A minibinder for the ATP synthase epsilon chain

The surface we are looking at, on the ATP synthase epsilon chain, is built mostly from beta strands. Its middle is largely hydrophobic, with polar and charged side chains around the edges, and a 74-residue minibinder covers it with two helices.

Here is the target: MAATSALTVSVVAADKEVWSGQASIVIAKTTEGEIGILPGHEPMLALLAQGEIEVRITPLDGPKVSVSADNGFLSVENNNVAIVAALAELVS

And here is the starting binder: SNETPEEERQKKIWHRILMKVINRFMKASPEIGALYQKYVEENREVFEGLSPAEQLELYLSIFKTAYTEVKAAQ

Predicted structure:
């Protein structure tokens, strides 16, 4: 099951868990560029880009989710995507 | 503190995820890890005056500073 059909995503801010669930893709802007993460993605660690950025998530069951994040980090391993940010909020 | 059970659970989850991410970065770059630990120690007294959420923000801020400083030196 190494190349599975879903990502397990956790987006957390200092004061709350912003979103968690299963997703088909996560798109985020890092200091090295914008990246789309699909199931099977190789392990990766990154700093999110300077300033407020939008993390876009396509859940397996539901409408697209956008999270506004500031001062955050991205960790990808074994289809687990963790985003930890000082400030983060769901947007439309 | 007298947090609700749900608030306590959220903080444990947040701490675990944050520490996992930081530990992965520290393993990938001993230089970032060393600088991060130095800055955490230099700010120890500040942590004691902060709420749990503020402490986690400070951990993130310190880690970003260490990361950026090491990357700028490369």
């Amino acid at each position: 099951m190494a190349a599975t059909s879903a990502l397990t995503v956790s987006v957390v801010a200092a004061d709350k868990e912003v979103w968690s669930g299963q997703a088909s893709i996560v798109i985020a802007k890092t200091t090295e560029g914008e990246i789309g993460i699909l199931p099977g993605h190789e392990p990766m660690l990154a700093l999110l880009a300077q300033g407020e950025i939008e993390v876009r998530i396509t859940p397996l069951d539901g409408p697209k989710v956008s999270v506004s994040a500031d001062n955050g980090f991205l960790s990808v391993e074994n289809n687990n995507v963790a985003i930890v940010a000082a400030l983060a909020e769901l947007v439309s | 503190s007298n947090e609700t059970p749900e608030e306590e659970r959220q903080k444990k989850i947040w701490h675990r995820i944050l520490m996992k991410v930081i530990n992965r970065f520290m393993k990938a770059s001993p230089e970032i890890g060393a600088l991060y630990q130095k800055y955490v120690e230099e700010n120890r007294e500040v942590f004691e005056g902060l709420s749990p959420a503020e402490q986690l923000e400070l951990y993130l801020s310190i880690f970003k500073t260490a990361y950026t400083e090491v990357k700028a030196a490369q």

Every structure here is predicted, and every verdict on binding is computed from the modelled interface rather than measured.

At the start, the binder's helix 1 lays W14, I17 and L18 over the patch around target V12 and V84. Further along, binder V21 meets target S75, R24 forms a salt bridge with target E77, and F25 rests on target L45 and F73. Helix 3 gathers L60, F63 and K64 around target F73 and sets Y67 against target L47. Replacements are always in the binder, and I will flag target residues as we go. Each mutant is compared with the current lead, which for now is the starting design.

Mutant 1. With F63H, in helix 3, predicted binding is weaker. The phenylalanine lies against target F73, whereas the histidine version cannot be placed on the target with confidence. A more polar ring probably suits this hydrophobic spot poorly, and we keep the starting design.

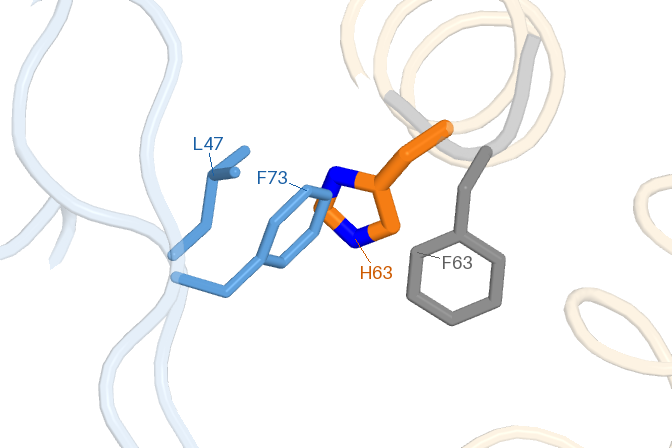
F63H, overlaid on the earlier pose near target L47 and F73, with the old side chain in gray, the new one in orange and target residues in blue. Here and below, any dashes link polar atoms that lie close in one sampled model; the description keeps to bonds found in a majority of the models.

Mutant 2. W14F, V21Y and F63V together leave the prediction about level. Binder F14 moves from the target's V12 patch toward D15, K16 and E17, Y21 hydrogen-bonds to target S10, and V63 still meets target F73. The binder shifts, and its R24 loses the hydrogen bond to target S75. Gains and losses may cancel, and none of the three is kept.

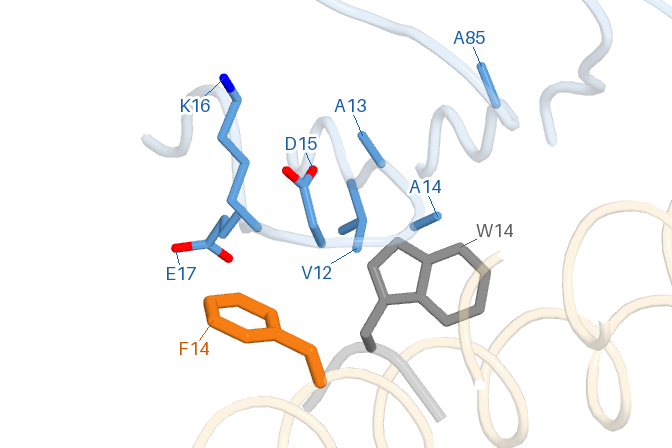
W14F beside the target stretch from V12 to E17.

Mutant 3. F63L brings a large predicted gain. Leucine touches target F73 just as phenylalanine does, so the contacts alone do not explain the size of the effect. Perhaps the smaller, branched side chain lets the helices settle better, since binder W14 now reaches target K16 and V21 reaches target V84. This becomes the current lead.

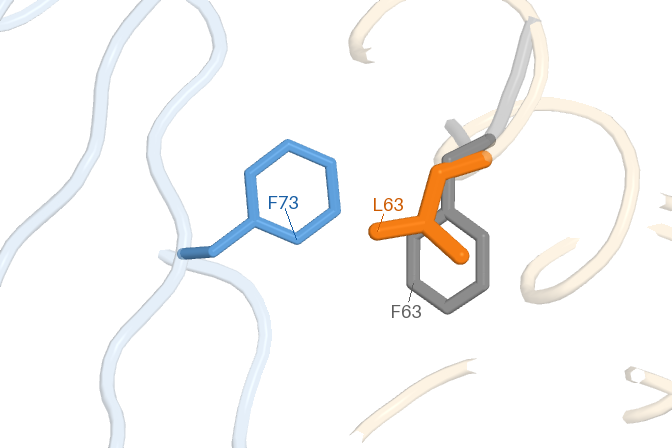
F63L next to target F73.

Mutant 4. After L18E, in helix 1, computed binding is essentially unchanged. The leucine's contact with target V84 disappears, and glutamate finds no lasting partner. New contacts from binder R9 and I13 around target D15 may compensate. The current lead retains its leucine.

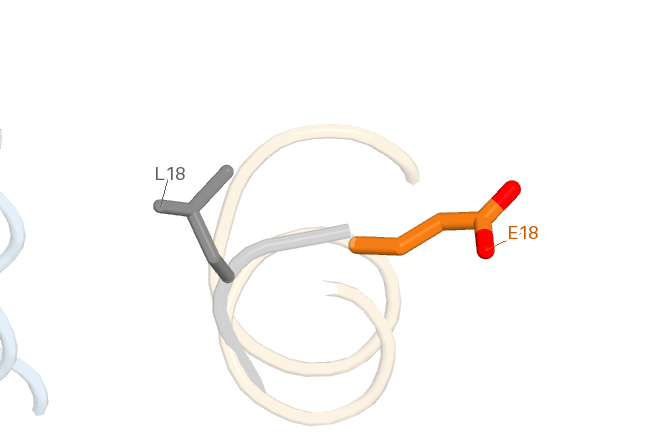
L18E, with the old binder overlaid on the new pose and no target residue near enough to draw.

Mutant 5. The combination of R24V, L56I and K64L comes out far behind in the prediction. In the current lead, R24 pairs with target E77 and hydrogen-bonds to target S75 and the backbone of M44 and V76, while K64 bonds to target N71. Valine and leucine side chains can do none of this, which is a plausible cause. But the mutant has no reliable docked position, and we cannot separate the three replacements.

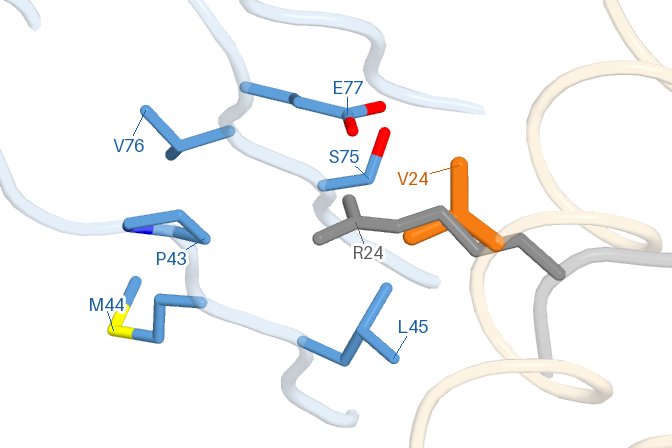
R24V among target P43, M44, L45, S75, V76 and E77.

Mutant 6. Now take L18Y, V21Y and L56V: computed binding goes down sharply. Binder Y18 and V56 keep their predecessors' partners, and Y21 bonds to target S10. As in mutant 2, which also carries V21Y, the binder shifts and R24 lets go of target L45 and S75. That mutant holds level, though, so this disturbance may be only part of the story.

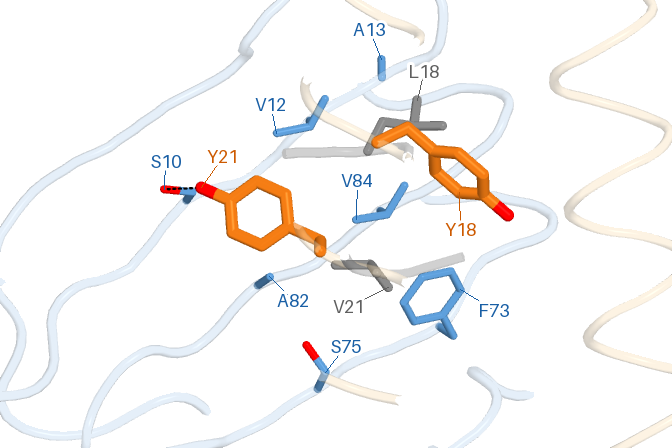
V21Y and L18Y, with target residues including S10, V12, S75 and V84.

Mutant 7. F25W, in helix 1, performs about the same in silico. Tryptophan keeps the contacts with target L45 and F73 and gives up the one with target A46. There seems to be room for a larger ring but no reward for it, so we stay with phenylalanine.

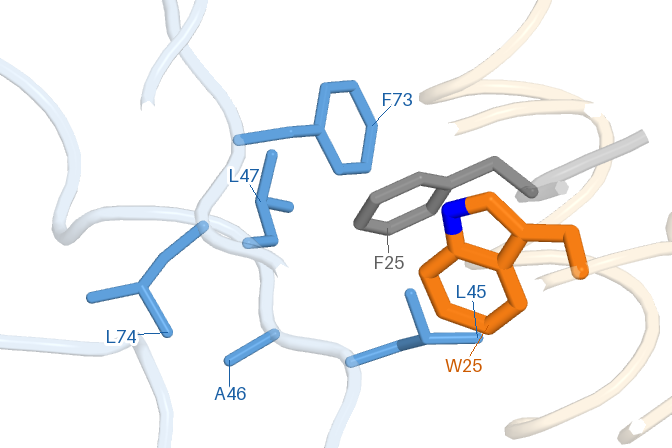
F25W near target L45, A46, L47, F73 and L74.

Mutant 8. With I17L, also in helix 1, predicted binding is much stronger. In the current lead, isoleucine only grazes target S10 and V12, while leucine settles against target V12, A82 and V84. The two are the same size, so the likely explanation is shape: branching one carbon further from the backbone seems to fit this hydrophobic patch. We carry I17L forward alongside F63L.

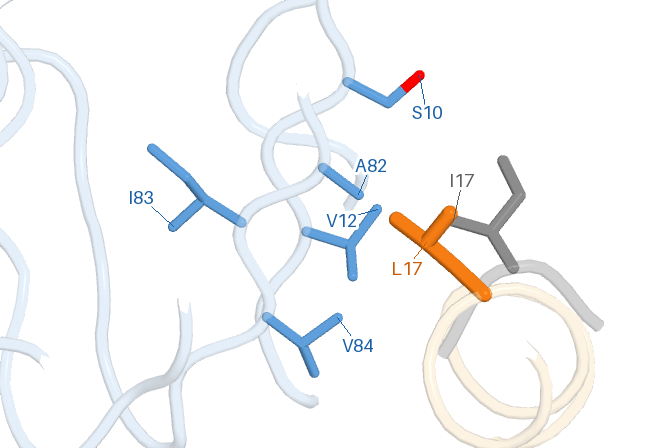
I17L facing target S10, V12, A82, I83 and V84.

Mutant 9. L17S, L18Y and L56V produce a large predicted loss. Serine hydrogen-bonds to target S10 and still touches target V12, but no longer reaches target A82 or V84. The other two positions keep their partners. Uncovering the patch is a tempting explanation, but L18Y and L56V also appear in mutant 6 and may share the blame.

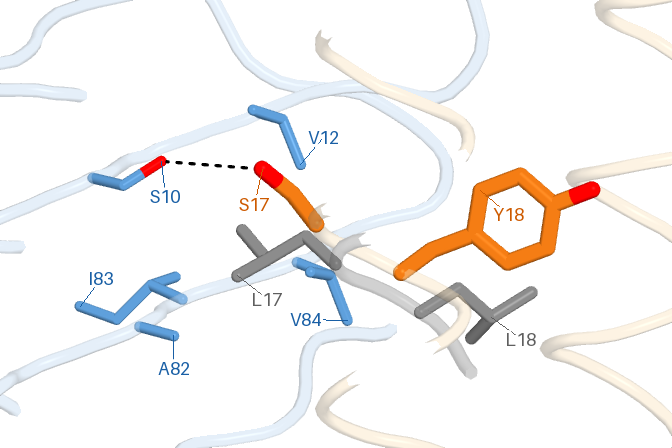
L17S and L18Y with target S10, V12, A82, I83 and V84.

Mutant 10. Y67S, near the end of helix 3, underperforms badly in silico. Serine still touches target L47, but offers it far less surface than an aromatic ring. Over in helix 1, L17 also loses target A82 and V84, which suggests that the tyrosine helps seat the whole binder.

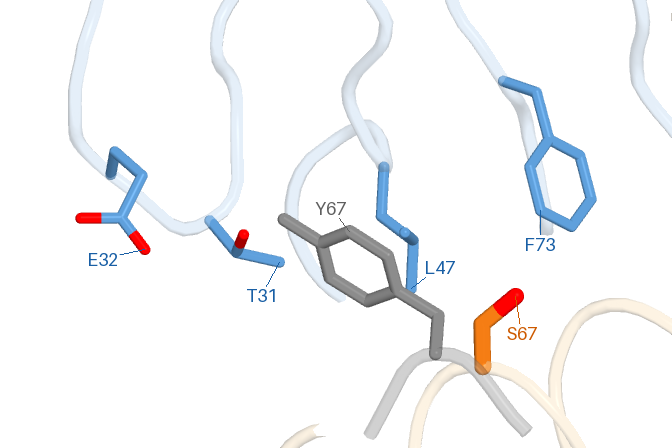
Y67S near target T31, E32, L47 and F73.

Mutant 11. For K64A, in helix 3, predicted binding is much weaker. Alanine, like lysine, contacts target L47 and F73, and the only loss elsewhere is between binder I13 and target K16, so the contacts explain little. Lysine's long chain may bury more surface, and its charged tip can reach target Q50 and N71, as it does in the starting design.

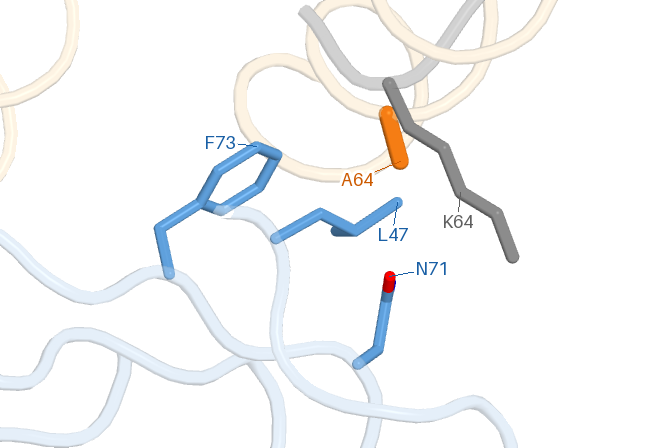
K64A beside target L47, N71 and F73.

Mutant 12. Put I13F, W14F and L18K into helix 1, and computed binding drops steeply. Binder F13 loses touch with the target, F14 spreads toward target D15, K16 and E17, and K18 forms a salt bridge with target D15. Meanwhile binder L17 slips off target V84. The new charge pair apparently cannot offset the rest, though no single replacement can be blamed.

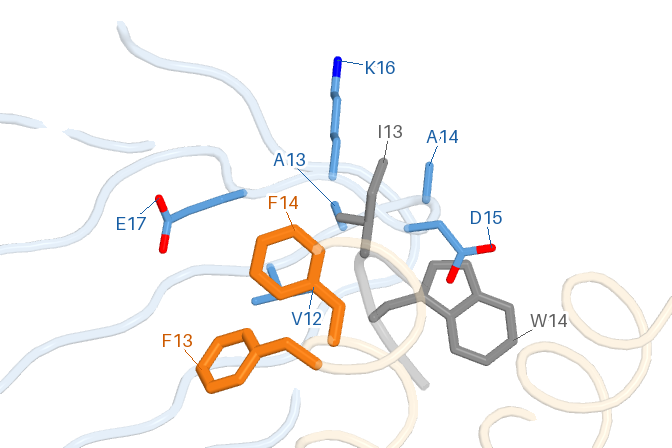
W14F and I13F along the target stretch from V12 to E17.

Mutant 13. W14A, L56N and L63F finish roughly even with the current lead in the prediction. The new alanine touches target D15 and K16, and N56 hydrogen-bonds to the backbone of target A14, while binder L17 loses target A82 and V84. Since this mutant reverses the helpful F63L, the other two replacements may be making up the difference. We keep none of them here.

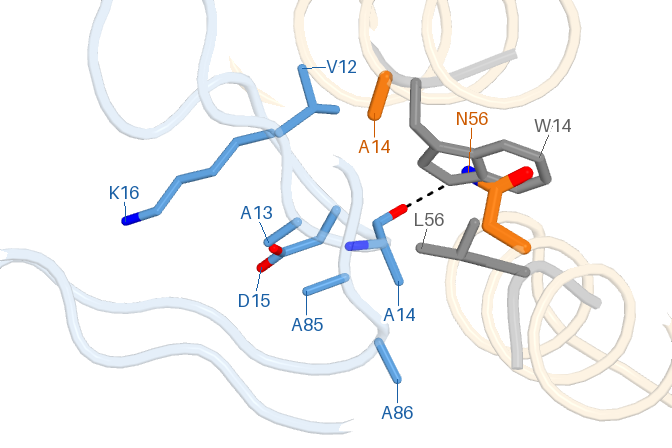
W14A and L56N, with target residues including A14, D15 and K16.

Mutant 14. The set L18F, R24F and E57L falls far behind in the prediction. Binder F18 stays on target V84, and L57 adds a contact with target A14. F24 lies across a broad area, including target L45, S75 and E77, but without arginine's hydrogen bonds or salt bridge. Covering polar groups without bonding to them is probably costly, although this mutant does not isolate that effect.

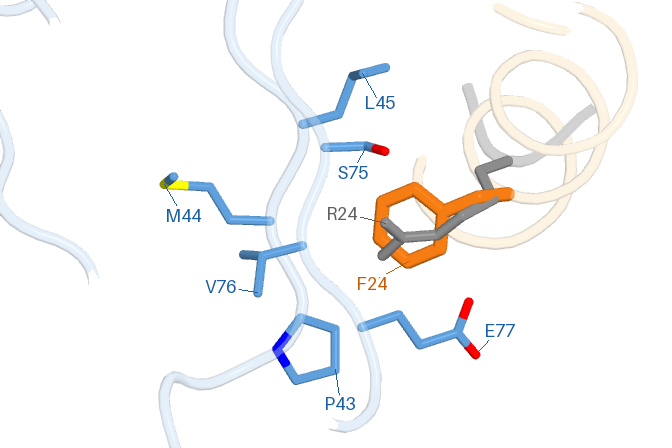
R24F among target P43, M44, L45, S75, V76 and E77.

Mutant 15. With W14A, L18I and T68L, computed binding goes up. The alanine sits against target V12 and K16, and I18 touches target V12 as well as V84. In helix 3, L68 rests on target L47, which threonine only brushes. Better hydrophobic fit at both ends of the interface is a reasonable reading, but the credit belongs to the group. All three enter the current lead.

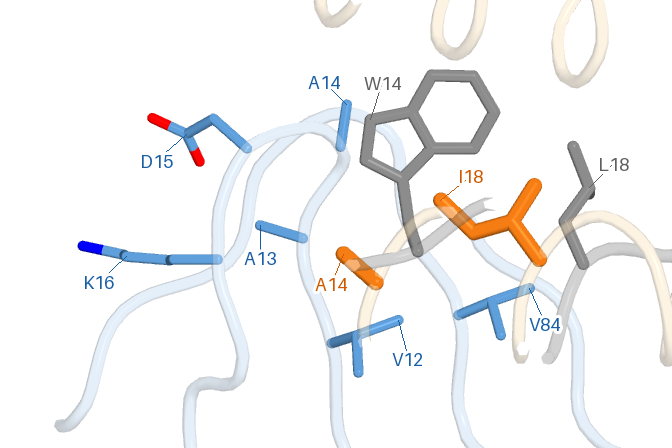
W14A and L18I, with target residues including V12, K16 and V84.

Mutant 16. From R24H, L56S and L60F we get a heavy predicted loss. Histidine keeps the hydrogen bond to target S75, but loses the salt bridge to target E77 and the bonds to the target backbone. S56 hardly reaches target A14, while F60 extends onto target V84 and A86. The missing arginine is again a suspect, and again it is not the only change.

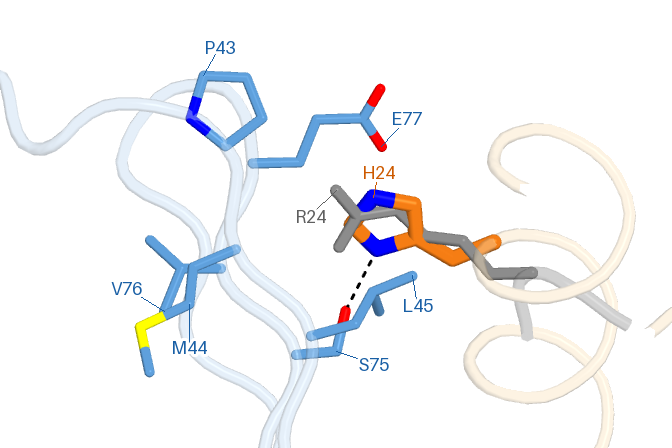
R24H among target P43, M44, L45, S75, V76 and E77.

Mutant 17. I18W underperforms in silico by a wide margin. Tryptophan gives up target V12, hydrogen-bonds to the backbone of target A13 and touches target A85, which binder L60 then loses. The bulky ring may be crowding the place where helix 3 meets the target.

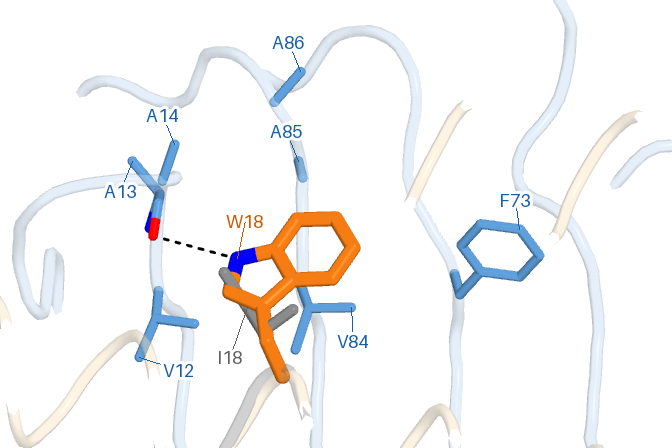
I18W, with target residues including V12, A13, V84 and A85.

Mutant 18. Q10N, early in helix 1, makes no real difference to predicted binding. Glutamine lies against target K16 and E17, whereas the asparagine residue bonds to target E17 backbone to backbone. That bond needs no particular side chain, so this edge position may be tolerant. The current lead stands.

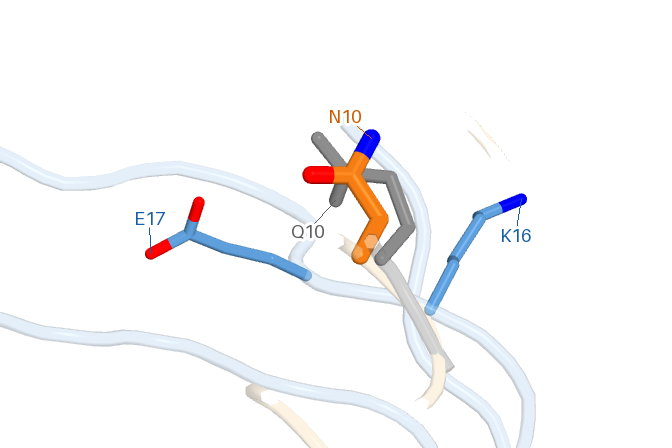
Q10N beside target K16 and E17.

Mutant 19. With I13R, computed binding holds about steady. Arginine keeps isoleucine's contact with target E17 and adds a salt bridge to it. At the rim of an interface, water competes for both charges, which may be why the pair adds so little. We do not carry it forward.

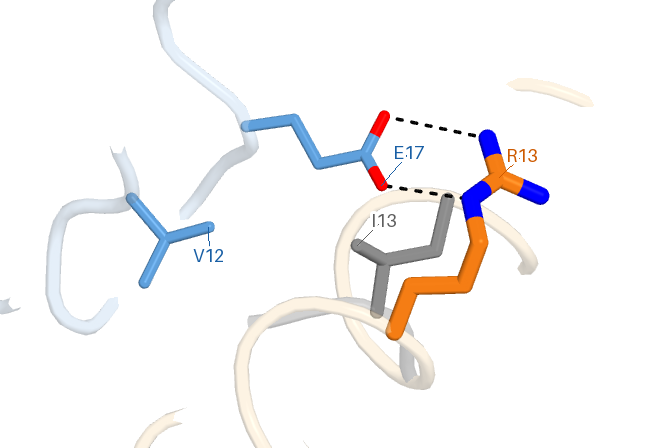
I13R near target V12 and E17.

The best design overall is therefore mutant 15, which carries W14A, I17L, L18I, F63L and T68L. It comes out far ahead of the start in the prediction, and its interface is modelled with confidence.

Here is its sequence: SNETPEEERQKKIAHRLIMKVINRFMKASPEIGALYQKYVEENREVFEGLSPAEQLELYLSILKTAYLEVKAAQ

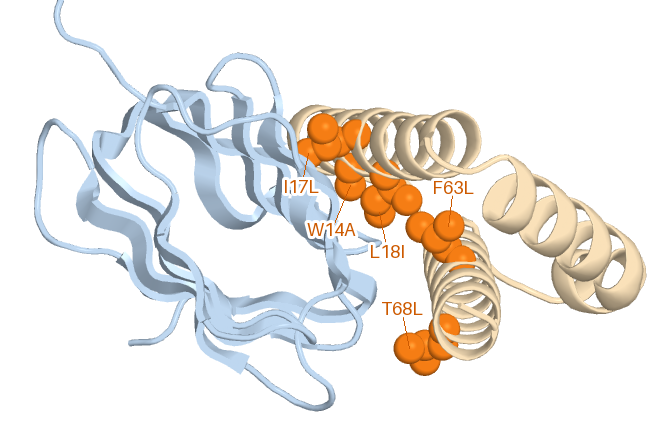
The final complex, with the target in pale blue, the binder in pale orange and the side chains that differ from the start as orange spheres.

So what does this target want from a binder? The predictions favor well-shaped, medium-sized hydrophobic side chains over its strands. The clearest cases are leucine at binder position 17, against target V12, A82 and V84, and leucine at 63, against target F73. Binder F25 and L60 complete the cluster around that ring. Near target L47, the predictions strongly prefer binder K64 and Y67 to the small residues tried there. Alanine at 14, isoleucine at 18 and leucine at 68 are favored as a set.

The models also point to arginine at binder position 24 as a polar anchor, bonding to target S75, E77 and the nearby backbone. Every mutant without it shows a large predicted loss, though each has other changes too.

The predictions argue against histidine at binder position 63, tryptophan at 18, and trimming 64 or 67. They give little reason to chase extra salt bridges around target D15 and E17. What they favor is a binder that keeps its arginine anchor and fits the hydrophobic middle closely.